Antibody Fv variants against a BON domain-containing protein

The target is a BON domain-containing protein from Microbacterium kyungheense.

Target sequence: MLESCRLREPERCGRIVSKGVTVHDQTVEIVVSGPLSPDLVVTALEGFTVTTDAQGRTHVVGPVPDQARLIGLLAMFDGLHIAVISVNPIDDGDSHPHRVT

Starting Fv, numbered sequentially along each chain: VH: EVKLVESGGGLVKPGGSLKLSCAASGFTISDYTMSWVRQTPEKRLEWVVSITKGDFIFYLDSVKGRFTVSRDNARNILYLQMTSLRSEDTAMYFCARLPQSSSEEDYGTAVWGAGTSVTVSS VL: DVLMTQTPLSLPVSLGDQASISCRSSQTLQNSEGNNYLDWFLQKPGQSPKLLIYKASNRASGVPDRFSGSGSGTDFTLKISRVEAEDLGVYYCFQNNHYMATFGGGTKLEIK

Predicted complex (target, then binder):
Amino acid sequence: MLESCRLREPERCGRIVSKGVTVHDQTVEIVVSGPLSPDLVVTALEGFTVTTDAQGRTHVVGPVPDQARLIGLLAMFDGLHIAVISVNPIDDGDSHPHRVT
Amino acid sequence: EVKLVESGGGLVKPGGSLKLSCAASGFTISDYTMSWVRQTPEKRLEWVVSITKGDFIFYLDSVKGRFTVSRDNARNILYLQMTSLRSEDTAMYFCARLPQSSSEEDYGTAVWGAGTSVTVSS
Amino acid sequence: DVLMTQTPLSLPVSLGDQASISCRSSQTLQNSEGNNYLDWFLQKPGQSPKLLIYKASNRASGVPDRFSGSGSGTDFTLKISRVEAEDLGVYYCFQNNHYMATFGGGTKLEIK
């Protein structure tokens, strides 16, 4: 606890202290195998940016309000037999296409 | 004992409404994808709607905007609100837990109720 | 939408015969991991459907070994090595690989 505030990252201590002031949805990237149907995207992934890369993987990037919603989204993909490759948080102020993989 | 019991079917005129209920016992419906499947008088099975563990909902195109699935997790009941009913909606309606990949212990199982009859006729 | 075509629509047999039912899908039912997500249900007269085969070839619990499933991708077969009276009814194939699930049109297994 106190060690995290003494770290060489003052921005991290500030984010911990200020989380109650500027709370927002966590942006995540979910990478799945293959393309997603347009109807699935419209029906279930409103608010997400969905792009398919040259390797045929689809990057689903968007806000999740909590872990339960994230788990629900992953369960939806699993129930449709869509293989999930990775799940990563995305930095709010520094998002690069090559960093999302 | 894992069991599904449907109710709320009946005879209704075109344009009418019905609300179907499905009471589940022996398992928690919020842990699974739950579905409504209907069987026409010609004995064809037609998937109608599914609601996933995370409350994602997928409808058959012909019922979108007319049917609404919901569940009361506290009472372990799945609902199907049907409106703007058409003669083509005449069927036996089954509540079902269909095969799904999320649980090794439940994969390779399916649970169906006995169904509730809906007749849409002038 | 994934179209599921079953053949034949009606299959008259004598008891003890072998029976074979085909299901063809308009899109692959094999996922990126190589699993074929095609299930078979049997609906006996006056009953709800019951699961027979899941993931193309796995028998559900309590299903006799005279039932077997095979196939991959878009072409699948259900076989009954020796038909018994309790096997009579309507067989349906089912897929749930896409955002909309679909059933085949059914195959009625009946006595000649």

Every structure and effect on binding described here comes from computation, not experiment.

1. If light Y37F and N96T are made in the starting design, binding is predicted to be far poorer. Light Tyr37 in CDR-L1 originally rests against target His81, while light Asn96 in CDR-L3 grazes target Gly79, Leu80 and His81. The variant cannot be placed reliably, so contacts do not explain the loss. The starting design remains the incumbent.

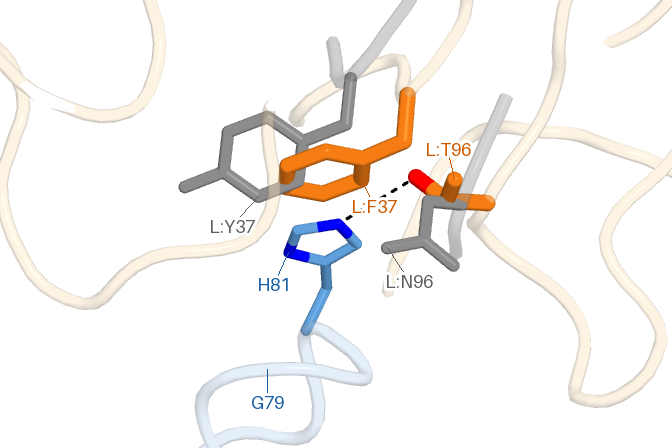
Light N96T and Y37F are shown with target Gly79 and His81, with old side chains gray, new ones orange and target residues blue. Dashes in these pictures mark polar contacts in a single prediction; the text goes by what most predictions agree on, which may be fewer bonds.

2. The variant with heavy F56Y and light N96H and Y99R is predicted to bind about as well as the incumbent, which stays. Heavy Tyr56 keeps most of the phenylalanine's packing, but CDR-H2 loses its contacts with target Arg69. Light His96 packs against and hydrogen-bonds to target His81, and light Arg99 gives up target Leu40 while forming a salt bridge with target Asp39. These gains and losses may cancel.

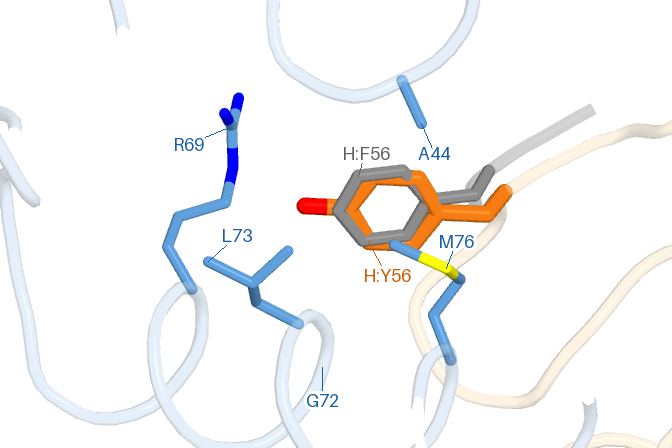
Heavy F56Y is shown with target Ala44, Arg69, Gly72, Leu73 and Met76.

3. Here heavy S101H is examined with light Y37F and Y99S. Predicted binding is diminished, and the variant is dropped. Heavy His101 loses the serine's hydrogen bonds to target Asp78, and the small light Ser99 keeps target Leu40 but not Asp39. Light Phe37 still meets target His81. Heavy Asp61 also comes near target Asp39, where like charges may repel.

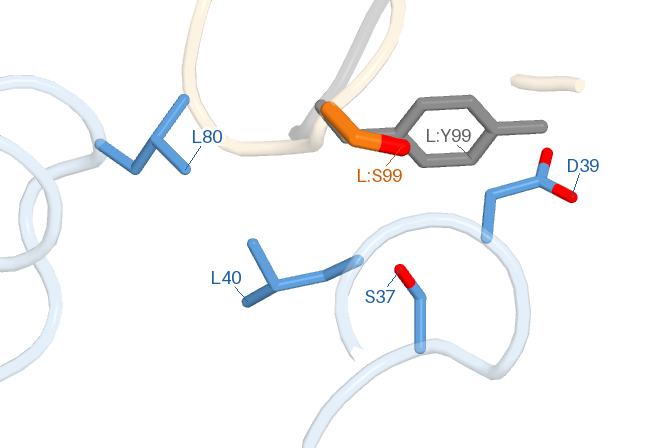
Light Y99S is shown with target Ser37, Asp39, Leu40 and Leu80.

4. The predicted outcome of heavy T33Q with light Y37F is a large loss of binding, so the incumbent stands. Heavy Thr33 in CDR-H1 has no stable target contact, whereas light Tyr37 lies against target His81. Removal of the tyrosine hydroxyl is a recurring suspect, but the variant has no dependable pose in which to inspect either substitution.

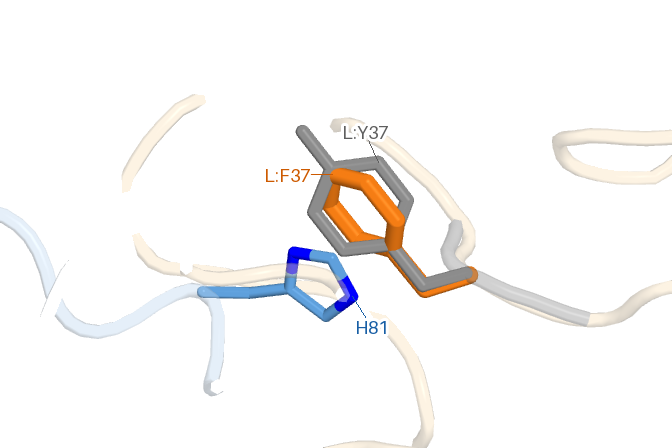
Light Y37F is shown with target His81, with the variant laid onto the incumbent's pose.

5. When light S32R and Y37N are introduced, predicted binding declines sharply, and neither is kept. Light Ser32 only brushes target Ser33 and Ala83, and arginine adds bulk and charge there. Asparagine removes the ring that meets target His81. Either could disturb CDR-L1, although the variant's placement is too uncertain to tell.

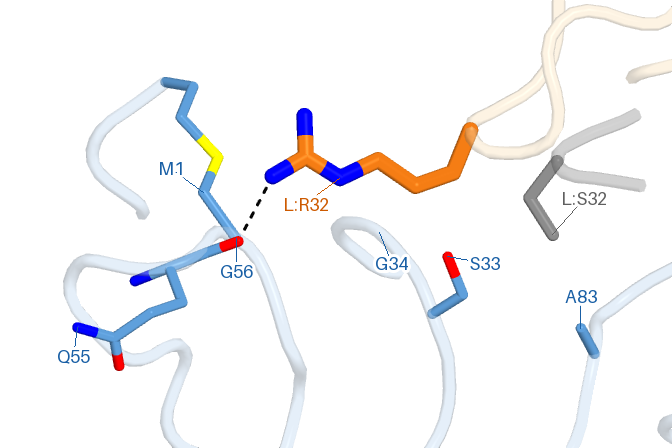
Light S32R is shown with target residues including Ser33, Gly34 and Ala83.

6. If heavy T52F and light N96T and M100R are made, binding is predicted to be better, and this variant becomes the incumbent. Heavy Thr52 scarcely reaches target Met76, but the larger Phe52 packs against target Gly79 and Leu80. Heavy Phe58 and light Tyr99 also gain contact with that leucine, suggesting a more complete hydrophobic enclosure. Light Thr96 hydrogen-bonds to target His81, while light Arg100, like the methionine, has no stable partner in this model. The gains appear to outweigh lost hydrogen bonds to target Arg69 and the target Asp78 backbone.

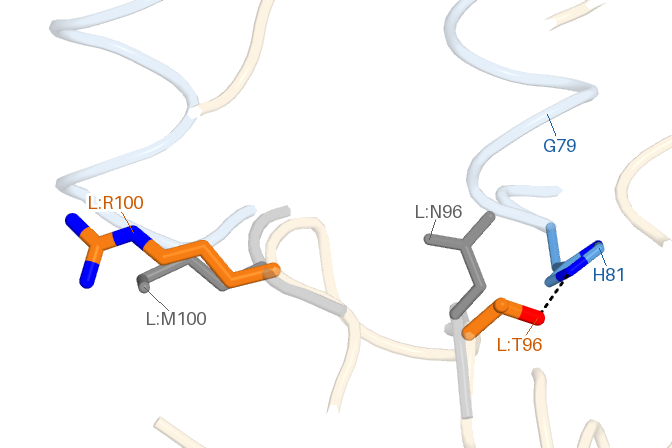
Light N96T and M100R are shown with target Gly79 and His81.

7. Set against the incumbent, the variant with heavy D106E and light Y99I is predicted to bind tighter, and replaces it. Light Ile99 lacks the tyrosine's hydrogen bond to target Asp39 but preserves packing against target Asp39, Leu40 and Leu80, so a branched aliphatic side chain seems sufficient. Light Ser32 gains packing against target Ser33. Neither acid at heavy position 106 steadily contacts the target, and the source of the gain is unresolved.

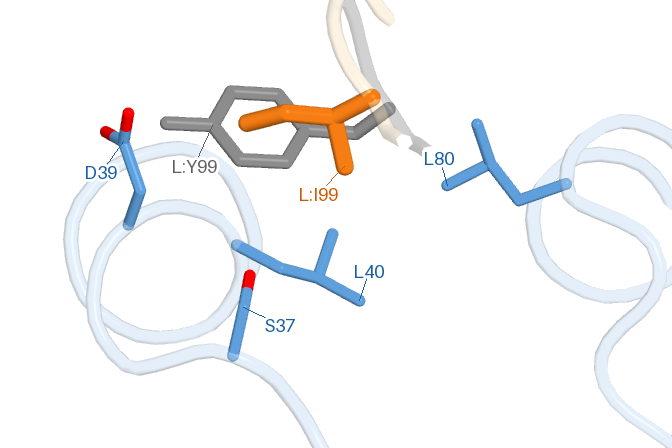
Light Y99I is shown with target Ser37, Asp39, Leu40 and Leu80.

8. Here heavy F56L and light R100T are examined. Predicted binding is greatly diminished, and both are discarded. Heavy Phe56 spans target Ala44, Gly72, Leu73 and Met76, whereas leucine reaches only the last two. Threonine removes a salt bridge to target Asp39 that light Arg100 makes in the current incumbent. Both reduced helix coverage and the lost charge pair plausibly contribute.

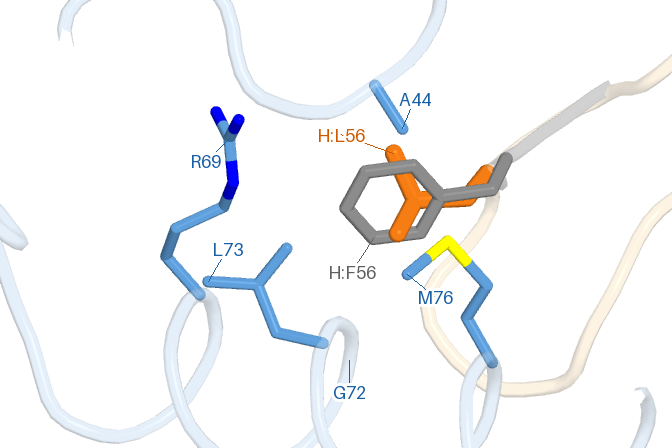
Heavy F56L is shown with target Ala44, Arg69, Gly72, Leu73 and Met76.

9. The predicted outcome of heavy K53Y and F56Y is no real change in binding, and the incumbent stays. Heavy Tyr53 keeps the lysine's contact with target Ala75 and adds target Ile71, without evident benefit. Heavy Tyr56 covers the same residues as phenylalanine. Together with variant 2, this suggests that either ring suits the helical surface.

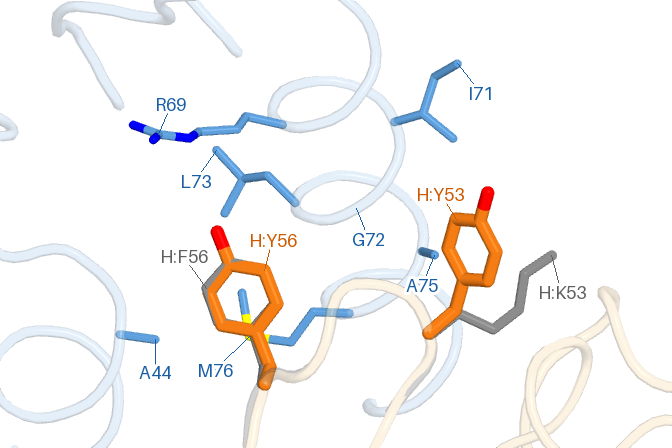
Heavy F56Y and K53Y are shown with target residues including Ala44, Ile71, Ala75 and Met76.

10. When heavy S102T and light Y37K are introduced, modelled binding declines steeply, and the pair is rejected. Heavy Ser102 in CDR-H3 hydrogen-bonds to target Asp78, and threonine keeps a hydroxyl while adding a methyl group. Lysine replaces the flat ring beside target His81 with a flexible, charged chain. No reliable pose emerges to separate their effects.

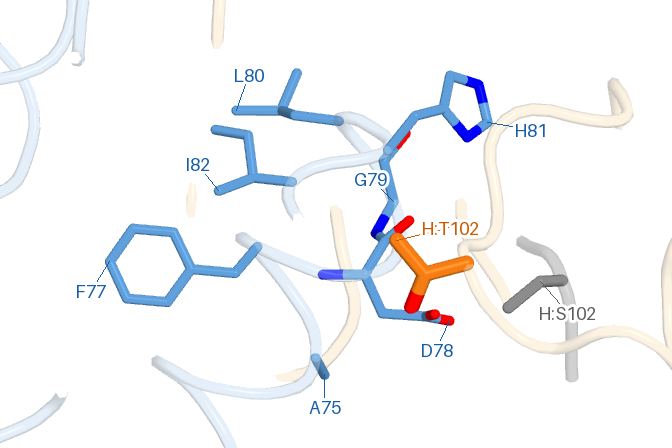
Heavy S102T is shown with target Asp78 and its neighbors, with the variant laid onto the incumbent's pose.

11. If heavy F58Y and light S32Q and Y37F are made, binding is expected to be far poorer, so none is retained. Heavy Phe58 sits against target Leu40, Thr43, Met76 and Leu80, a largely nonpolar patch where a hydroxyl could be costly to bury. Light Ser32 hydrogen-bonds to target Ser33, and light Tyr37 is again altered. The new contacts cannot be modelled with confidence.

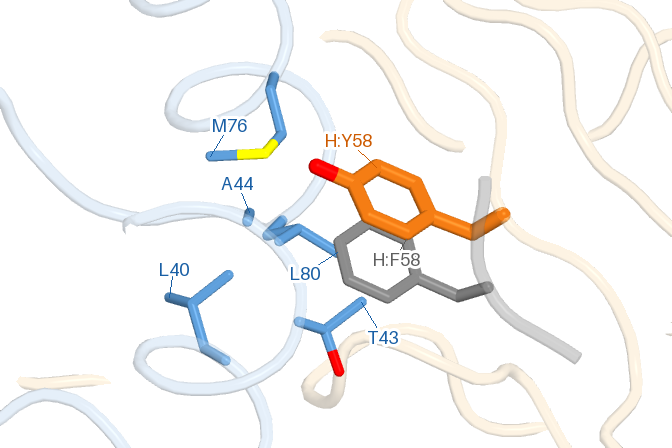
Heavy F58Y is shown with target Leu40, Thr43, Ala44, Met76 and Leu80.

12. The variant with heavy G54R and light Y37G is predicted to bind much more weakly than the incumbent and is set aside. Heavy Gly54 skims target Arg69 and Gly72, so arginine could bring crowding or charge repulsion. Glycine at light position 37 leaves no side chain to meet target His81. Without a trustworthy pose, both explanations remain tentative.

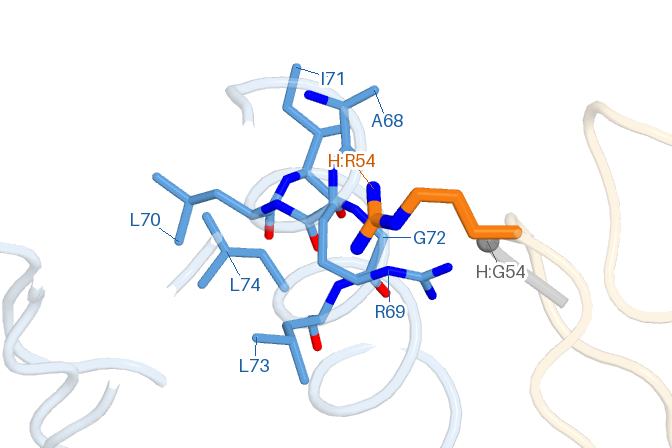
Heavy G54R is shown with target Ala68 through Leu74, with the variant laid onto the incumbent's pose.

13. Here heavy F58I and S102E are examined. Predicted binding is essentially unaffected, and the incumbent is retained. Heavy Ile58 loses nearly all the ring's packing, and heavy Glu102 loses the hydrogen bond to target Asp78. Other contacts also loosen, but heavy Phe52 gains target Met76, and heavy Gln100 and Ser101 form hydrogen bonds to target His81 and Gly79, respectively. This rearrangement may compensate.

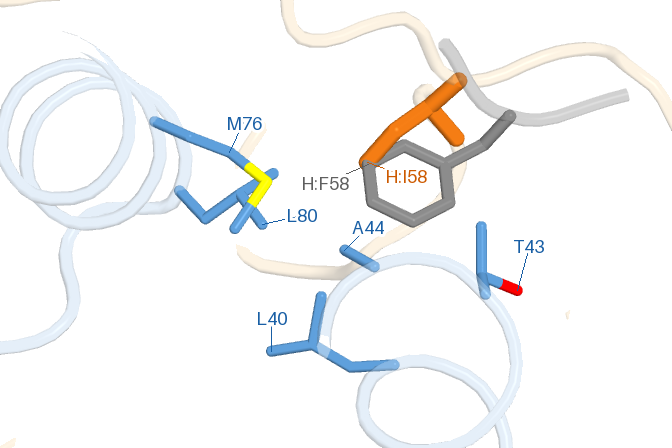
Heavy F58I is shown with target Leu40, Thr43, Ala44, Met76 and Leu80.

14. The computed outcome of heavy F52T and light T96N is a loss of binding, so these reversions are not adopted. Heavy Thr52 cannot replace the ring's packing against target Gly79 and Leu80, and light Asn96 loses the hydrogen bond to target His81. Heavy Phe58 and light Ile99 also lose target Leu80. This supports the value of the pair introduced in variant 6 without distinguishing its members.

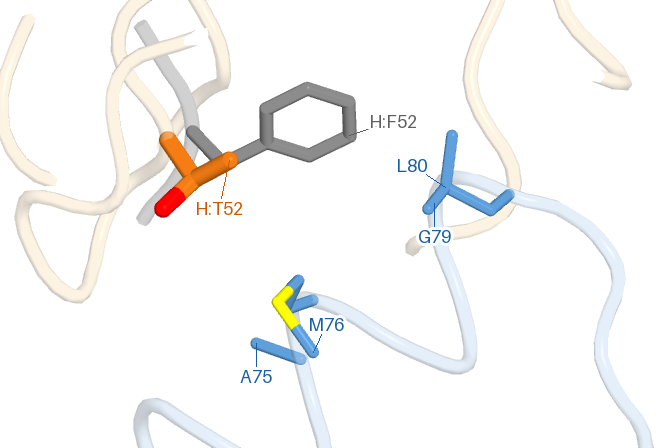
Heavy F52T is shown with target Ala75, Met76, Gly79 and Leu80.

15. When heavy I57V and light S32T and H98Q are introduced, predicted binding holds steady, leaving the incumbent in place. Light Thr32 preserves the serine's hydrogen bond and packing with target Ser33. Heavy position 57 and light position 98 remain marginal to target Thr43 and Leu80, respectively, which probably explains their tolerance.

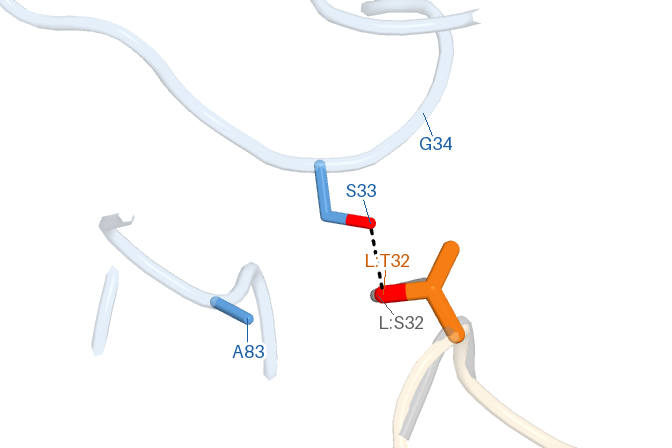
Light S32T is shown with target Ser33, Gly34 and Ala83.

16. If heavy Q100R and light I99F are made, binding is predicted to be poorer, and the incumbent stands. Heavy Arg100 loses the glutamine's hydrogen bond to the target Gly79 backbone. Light Phe99 contacts target Asp39, Leu40 and Leu80, as isoleucine does. The missing bond is a plausible cause, although the ring may also fit less well.

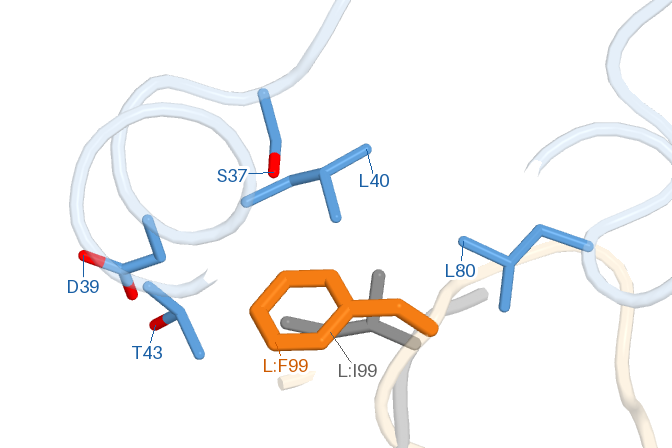
Light I99F is shown with target Ser37, Asp39, Leu40, Thr43 and Leu80.

The best design overall is variant 7, carrying heavy T52F and D106E and light N96T, Y99I and M100R. It is predicted to bind far better than the starting design, with moderate confidence in the modelled interface.

Final Fv: VH: EVKLVESGGGLVKPGGSLKLSCAASGFTISDYTMSWVRQTPEKRLEWVVSIFKGDFIFYLDSVKGRFTVSRDNARNILYLQMTSLRSEDTAMYFCARLPQSSSEEEYGTAVWGAGTSVTVSS VL: DVLMTQTPLSLPVSLGDQASISCRSSQTLQNSEGNNYLDWFLQKPGQSPKLLIYKASNRASGVPDRFSGSGSGTDFTLKISRVEAEDLGVYYCFQTNHIRATFGGGTKLEIK

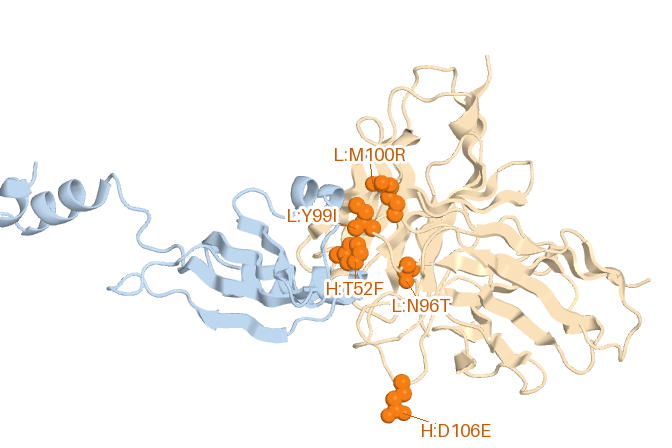
The final complex is shown with the target pale blue, the binder pale orange and side chains that differ from the start as orange spheres.

The predictions favor hydrophobic coverage of the target's helices around Leu40, Met76 and Leu80. This comes from phenylalanine at heavy position 52, phenylalanine or tyrosine at heavy 56, and isoleucine at light 99. Heavy Phe58 shares this patch, although isoleucine is tolerated in one combination.

Around that patch, the predictions favor light Tyr37 and Thr96 at target His81, light Arg100 opposite target Asp39, and a small hydroxyl side chain at light 32 beside target Ser33. Heavy Gln100 and Ser101 supply neutral hydrogen-bonding groups for target Gly79 and Asp78, while heavy Ser102 appears more replaceable.

The main change to avoid is replacing light Tyr37: it is never substituted alone, but every variant lacking it has poorer predicted binding. Also disfavored, each only in combination, are smaller side chains at heavy 52 and 56, bulkier ones at heavy 100 and 101, serine at light 99, and threonine in place of light Arg100.